# Nanobody design against a YhcH/YjgK/YiaL family protein

The target was a YhcH/YjgK/YiaL family protein from Eggerthellaceae, possibly a single domain of it. The site spanned several strands and neighboring loops, mixing charged and polar side chains with hydrophobic ones.

Target sequence: READLARRPLGRADIDGDEVFANVQEYDTVPAGQKQMEAHRRYYDVQYVVEGEEVLQYAPLAGLAPSGEFDEEADFGLFATPLAPSSIVLRAGEMAVLAPEDAHKPGCAVGEPGRVRKIVVKVRA

Starting nanobody: QVQLVESGGGLVQAGGSLRLSCAASGSISNIYLMGWYRQAPGKQRELVATIADNGDIKYADSVKGRFTISRDNAKNTVYLQMNSLKPEDTAVYYCRHVVFANGSPEPYWGQGTQVTVSS

Predicted structure:
């Protein structure tokens, strides 16, 4: 089953229509200072790392300064990083669950930039 | 990075048709949303049409039945077929993509292409 995840095509895969779907992603991590916090209103995120590693920063969404208007069609908002966000390292086989109240910054480098394969499962909130 | 290149704008008489296209290039793993916006002189930019990766389509009421949005995921390209054009459709048309880059959603805009509909 885990070997099947390593070979899954990039992009969206429906599990239960728009109630539950997955996004399969590959990317290079970047320094945390190059990214902003994000949040979603319509879905919980289950962020599962298949290969590689990244830092995920987290802070409660309440009180964060928005960096622009919320994108209703794509369901995301961007926010300034607070002074002291929580940070966790996610490695292959590990995951985090993020609610709409959780501002987060995935894809941050653990030291040097590195390649990550990740599956993000969206579950309707 | 991601770059968006628009084409297909121009001058057309009322009742005519134009087809806009917008190709995305660069390091792209997934484009969640593709769309077209427009801005007429003295007005705010407004949504014209969007098409999501699940196939969901949204149109502004003012263009329903006349405009058709489509996407070619293999070419990372969005199209807008504009039929039965009216002088009120005169505007700069911008394409916009929401791309997942480095694990995060990022919006990108094209430079804009002028559409002028003469009476």
């Amino acid at each position: 089953r885990e070997a099947d995840l390593a070979r899954r095509p990039l992009g969206r895969a429906d599990i239960d229509g728009d109630e539950v779907f997955a996004n399969v992603q590959e990317y290079d991590t970047v320094p945390a200072g190059q990214k902003q916090m994000e949040a979603h209103r319509r879905y919980y995120d289950v962020q599962y790392v298949v290969e590689g590693e990244e830092v995920l920063q987290y802070a409660p969404l309440a009180g964060l300064a928005p960096s622009g208007e919320f994108d209703e069609e794509a369901d995301f908002g961007l926010f300034a990083t607070p002074l002291a966000p929580s940070s966790i390292v996610l490695r292959a086989g590990e995951m985090a669950v993020l609610a709409p109240e959780d501002a987060h910054k995935p894809g941050c480098a653990v030291g040097e930039p590195g390649r990550v394969r990740k599956i993000v499962v969206k579950v309707r909130a | 990075q991601v770059q968006l290149v628009e084409s297909g704008g121009g001058l057309v008489q009322a009742g005519g048709s134009l087809r806009l296209s917008c190709a995305a290039s660069g390091s792209i793993s997934n484009i969640y949303l593709m769309g077209w916006y427009r801005q007429a002189p003295g007005k705010q930019r407004e949504l014209v049409a969007t098409i999501a990766d699940n196939g969901d389509i949204k149109y502004a009421d003012s263009v329903k039945g006349r405009f058709t949005i489509s996407r070619d995921n293999a070419k990372n390209t969005v199209y807008l077929q504009m039929n039965s054009l009216k002088p009120e459709d005169t505007a700069v048309y911008y394409c916009r993509h929401v791309v997942f880059a480095n694990g995060s959603p990022e919006p990108y805009w094209g430079q804009g292409t002028q559409v002028t509909v003469s009476s």

Numbering runs sequentially along each chain, without an antibody numbering scheme. Every structure and outcome here came from computation, with nothing measured in an assay. Each variant carried swaps in the nanobody and was compared with its parent, the best design up to that point.

## CDR3 along the strands, CDR2 at the charged edge

S29->D/G103->S left predicted affinity about the same, so the parent stayed. Position 29 in CDR1 only grazed the target with either side chain. In CDR3, glycine had made glancing contacts, whereas serine hydrogen-bonded to target Q25 and K118 and rested against Y27 and P106. A small side chain evidently fitted, though the contacts did not explain why the added bonds brought no gain.

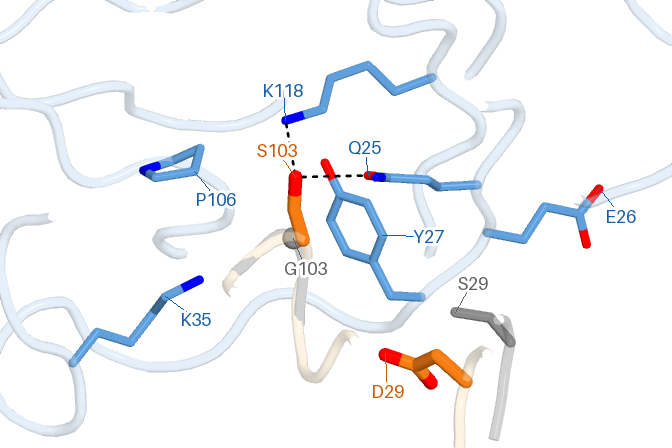
G103->S and S29->D, with old side chains in gray, new ones in orange, and target residues including Q25, E26, Y27 and K118 in blue. The close-ups each come from a single predicted structure, whose polar contacts are dashed; the text goes by what most predictions agree on, which may be fewer bonds.

K58->S/G103->Y ranked far worse. The variant could not be placed reliably on the target, so any explanation rests on the parent. Serine could not reproduce the salt bridge from binder K58 to target E73, and a tyrosine ring probably overfilled the space around binder position 103.

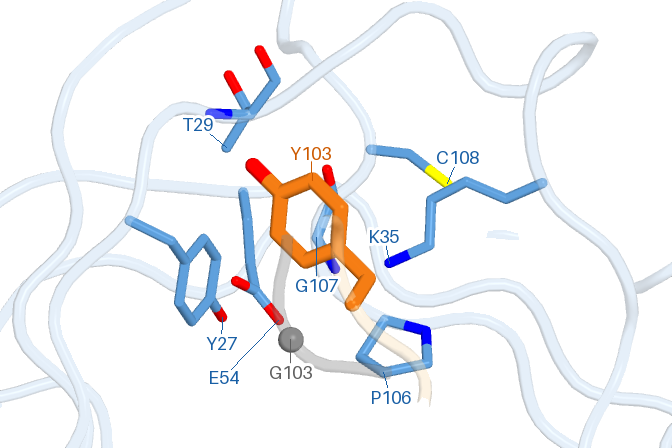
G103->Y overlaid on the parent's pose, with target Y27, K35, P106 and G107.

With N54->Y/G103->V, computed binding went down sharply, and no dependable binding geometry emerged. Binder N54 had lain against target R12 and hydrogen-bonded to D18, an arrangement tyrosine might disrupt. Branched valine may also have been too wide at position 103, even though serine had fitted.

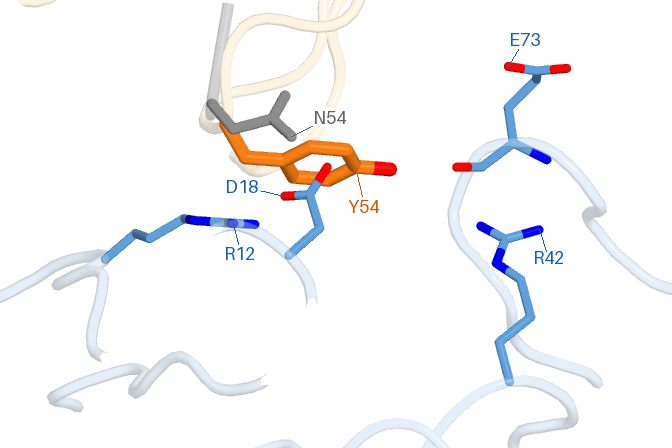
N54->Y superimposed on the parent's pose, with target R12, D18, R42 and E73.

N54->G/N102->G was expected to reduce affinity. Binder G54 lost the hydrogen bond to target D18 and only brushed R12. Binder G102 kept its backbone bond to target K35, but gave up the asparagine's bond to the D28 backbone and its contact with V30. Losing these side-chain interactions plausibly explained the drop, though the share of each swap was unknown.

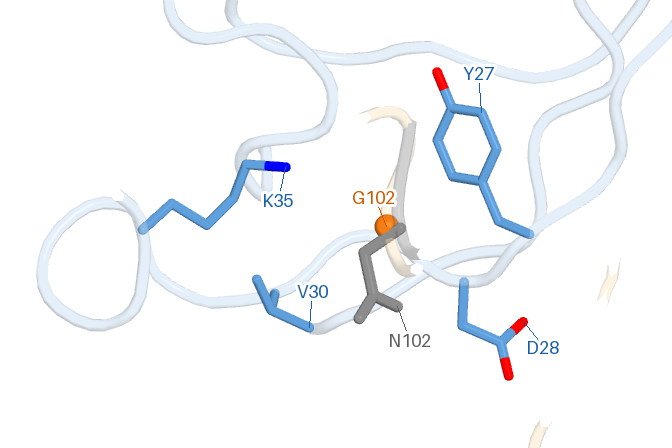
N102->G with target Y27, D28, V30 and K35.

Predicted affinity was lower for N30->K/S104->T, whose placement was uncertain. In the parent, N30 had sat loosely by target G11 and N23, while binder S104 hydrogen-bonded to target K35 and E38. Threonine retains a hydroxyl, but its extra methyl may have disturbed that geometry. The new lysine could also have been responsible.

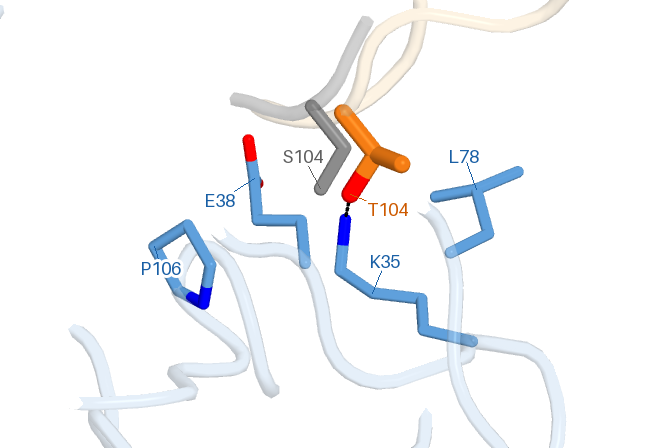
S104->T with target K35, E38, L78 and P106.

## Around target F76 and N23

K58->H/P105->R ranked worse and yielded no trustworthy complex. Histidine, shorter and mostly neutral, was unlikely to preserve the lysine's salt bridge to target E73. Binder P105 had rested on target E38 and F76, and although arginine might pair with the glutamate, its long, charged side chain may have suited the aromatic surface poorly.

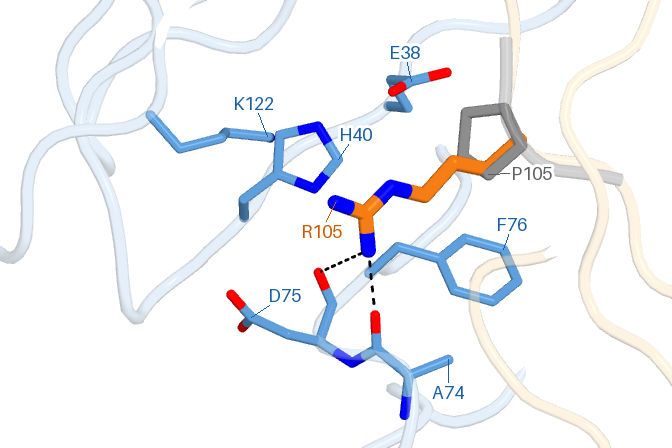
P105->R with target E38, H40, A74 and F76.

A52->L/P105->I was expected to enhance affinity and became the parent. Binder I105 kept the packing against target E38 and F76 and added a backbone hydrogen bond to E38, plausibly because isoleucine has the amide hydrogen that proline lacks. Binder L52 just reached target E73, where alanine had made no stable contact. Elsewhere, binder K58 gained packing against E73, while binder S104 lost its bond to E38. The contacts pointed toward position 105, but neither swap was tested alone.

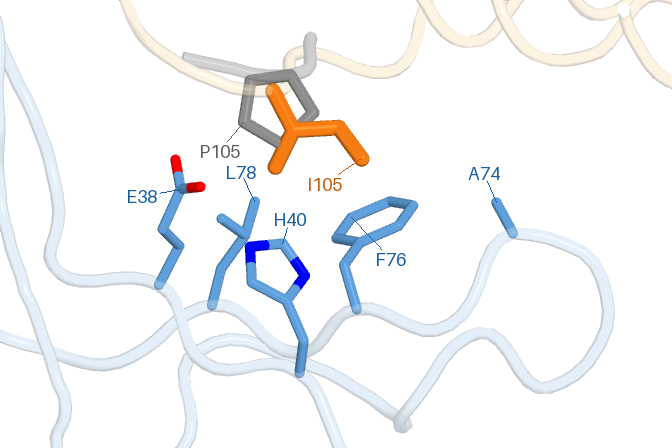
P105->I with target E38, H40, A74, F76 and L78.

Computed binding went up with N30->Q/F100->Y, and both swaps were carried forward. In this parent, N30 touched target G11 and hydrogen-bonded to N23; glutamine kept the bond and shifted its packing onto N23. Binder F100 had only skimmed target N23 and Q25, whereas tyrosine settled against Q25. A ring with a polar tip may have suited this amide-rich strand surface better.

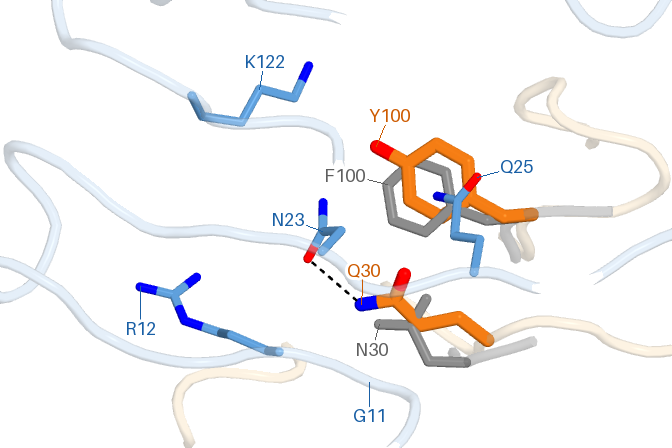
N30->Q and F100->Y with target G11, R12, N23 and Q25.

## The acidic patches and the CDR3 turn

L33->K/S104->G was expected to hurt. Binder L33 had lain against target E73 and A74, while lysine formed salt bridges with D71 and E73. Glycine, however, removed the hydrogen bond from binder S104 to target K35. Around target E73, binder T50 gained a hydrogen bond as L47 lost its packing and K58 its salt bridge. Binder S29 and G103 also picked up contacts with target Q25 and K118, respectively. The losses, perhaps together with a floppier CDR3, apparently outweighed the gains.

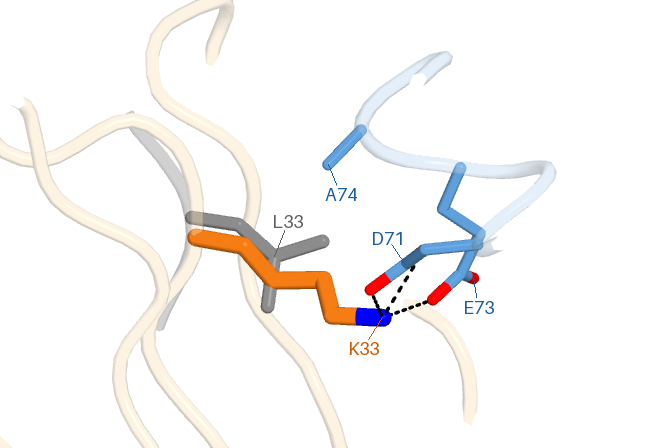
L33->K with target D71, E73 and A74.

L52->Q/N54->K ranked about level with the parent and was not kept. Position 52 remained at the fringe of target E73. Binder K54 replaced a hydrogen bond to target D18 with a salt bridge and leaned on R12, and binder D56 no longer sat close to the like-charged D18. Binder T50 gained contacts with target E73, but binder L33 and L47 lost packing, so the changes may have cancelled out.

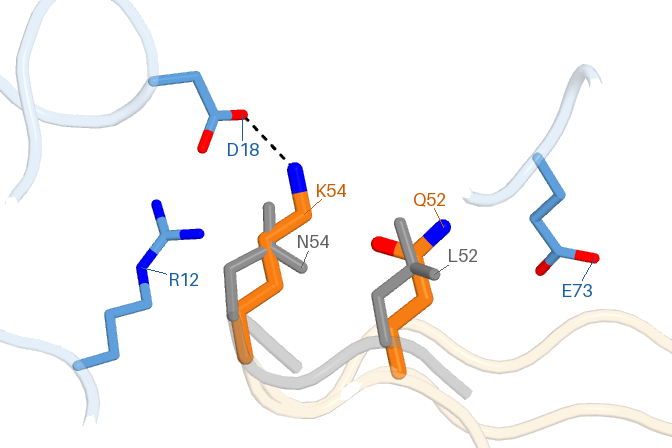
N54->K and L52->Q with target R12, D18 and E73.

For D56->L/G103->P, predicted affinity was much lower, and the complex could not be modelled with confidence. Removing the negative charge near target D18 might have relieved repulsion, but no benefit was visible in this pairing. Proline restricts the backbone severely and may have distorted the turn that glycine had made beside target Q25, Y27 and K118.

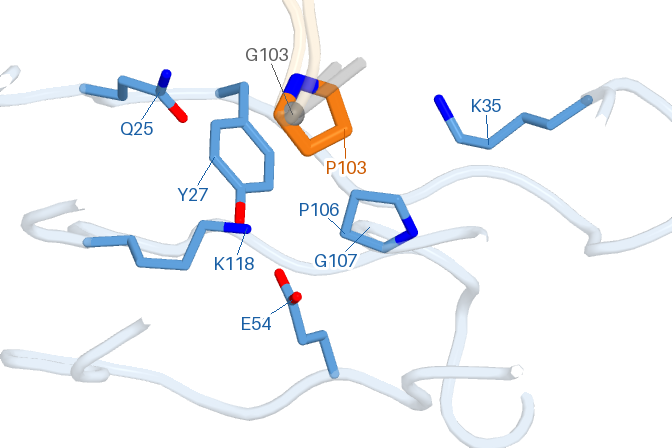
G103->P with target Q25, Y27, K35, P106 and K118.

The single swap S104->K sent computed binding down steeply. No reliable pose was obtained, but the serine had been hydrogen-bonded to target K35. Lysine probably replaced that short polar link with excess bulk and a positive charge next to another positive charge.

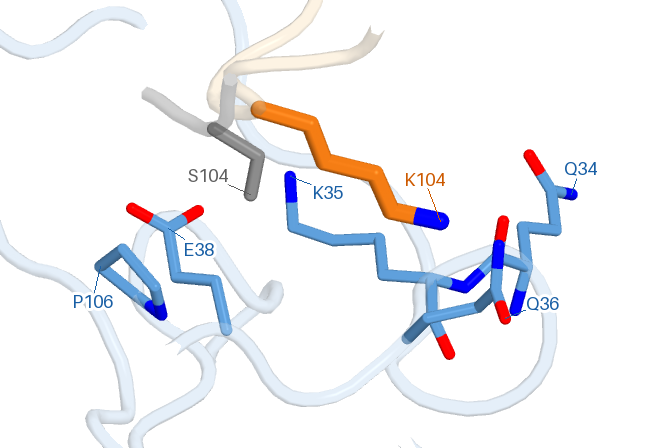
S104->K overlaid on the parent's pose, with target Q34, K35, Q36 and E38.

Y100->W/P107->N ranked far worse. The nanobody adopted a different pose, with W100 against target Q36, whereas Y100 had met Q25. Binder P107 had covered target F76 and L78, and asparagine found no lasting contact. Either the larger ring or the loss of hydrophobic packing could have unseated CDR3.

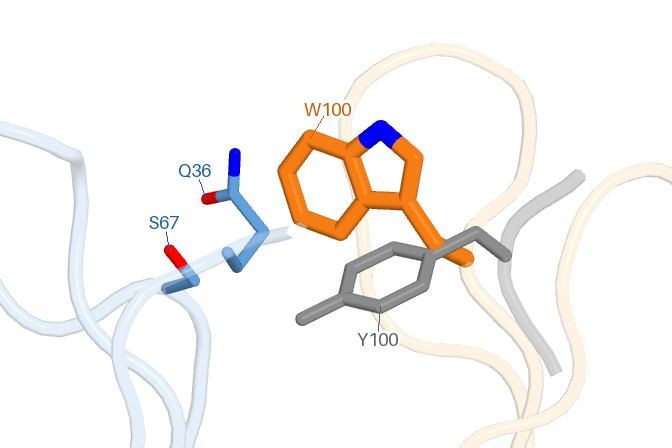
Y100->W with target Q36 and S67, the parent overlaid on the variant's pose.

## CDR1 and the surface around target E73

Y32->N/L33->K was expected to help, and this variant became the parent. Binder N32 rested on target A74 as tyrosine had. Binder K33 again traded leucine's A74 contact for salt bridges to target D71 and E73. As before, binder T50 gained a hydrogen bond to E73 while binder L47 and K58 lost their contacts with it. Binder S29 and Q30 also gained packing on target Q25 and G11, respectively. Lysine plausibly suited this acidic loop, which suggested that S104->G had been the liability earlier, although Y32->N could also have made the difference.

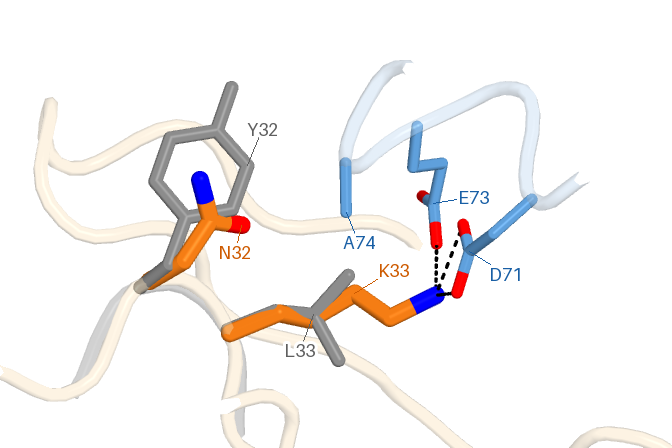
L33->K and Y32->N with target D71, E73 and A74.

Q30->S alone gave higher predicted affinity and was kept. Serine surrendered glutamine's hydrogen bond and packing at target N23, retaining only a faint touch on G11. Meanwhile, binder D53 and N54 gained packing against target R12, and binder Y100 against N23. The smaller residue probably let these neighbors seat more closely, which would have been worth more than its own contacts.

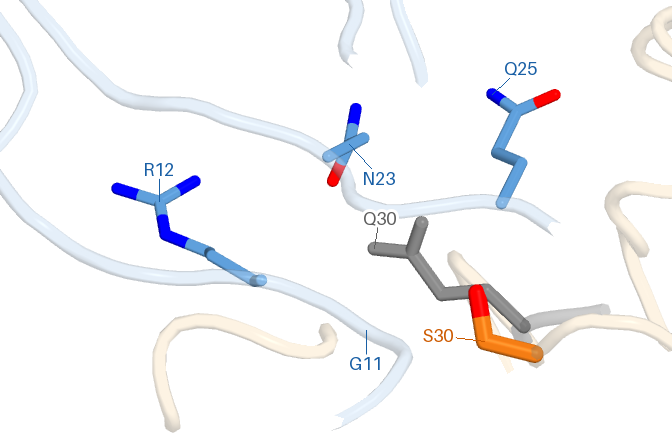
Q30->S with target G11, R12, N23 and Q25.

L52->R/I105->L was expected to reduce affinity, so the parent was retained. Binder R52 kept leucine's packing on target E73 and bonded to its backbone, but brought a positive charge near target R12, against which binder N54 no longer packed. Binder L105 preserved the backbone bond to target E38 and the contact with F76, yet lost packing on E38. Repulsion, the altered branching or both may have been to blame.

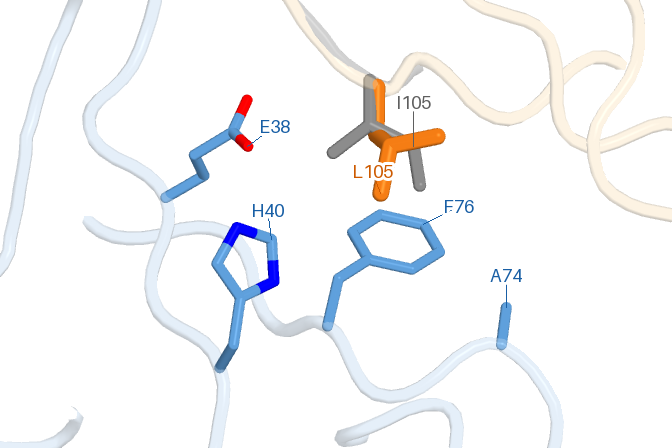
I105->L with target E38, H40, A74 and F76.

## The interface as a whole

The best design was the Q30->S variant, which ranked far better than the start and had a confidently predicted interface. Relative to the starting nanobody, it carried N30->S/Y32->N/L33->K/A52->L/F100->Y/P105->I.

Final sequence: QVQLVESGGGLVQAGGSLRLSCAASGSISSINKMGWYRQAPGKQRELVATILDNGDIKYADSVKGRFTISRDNAKNTVYLQMNSLKPEDTAVYYCRHVVYANGSIEPYWGQGTQVTVSS

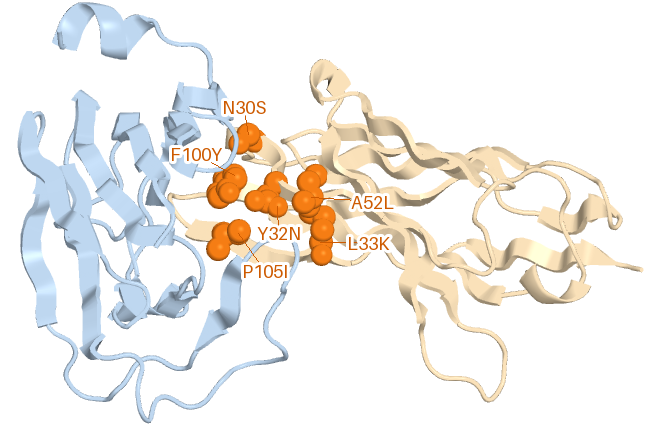
The final complex, with the target in pale blue, the nanobody in pale orange and side chains that differ from the start as orange spheres.

The predictions favored positive charge facing target D71 and E73, supplied by binder K33 and R96, with T50 and L52 adding a hydrogen bond and packing. At target R12 and D18, the preferred design kept acidic D53 and polar N54. Nonpolar binder V98, I105 and P107 covered the patch around target F76, with I105 also bonding through its backbone to target E38.

Along the strands and adjoining loop, the predictions favored binder Y100 against target N23 and Q25, a small residue at position 30, and a compact N102, G103, S104 turn beside target K35. The clearest thing to avoid was lysine at 104. Paired swaps also argued, less directly, against threonine or glycine there, bulky residues or proline at 103, arginine at 52 or 105, glycine at 54 and 102, and tryptophan at 100 combined with a polar residue at 107.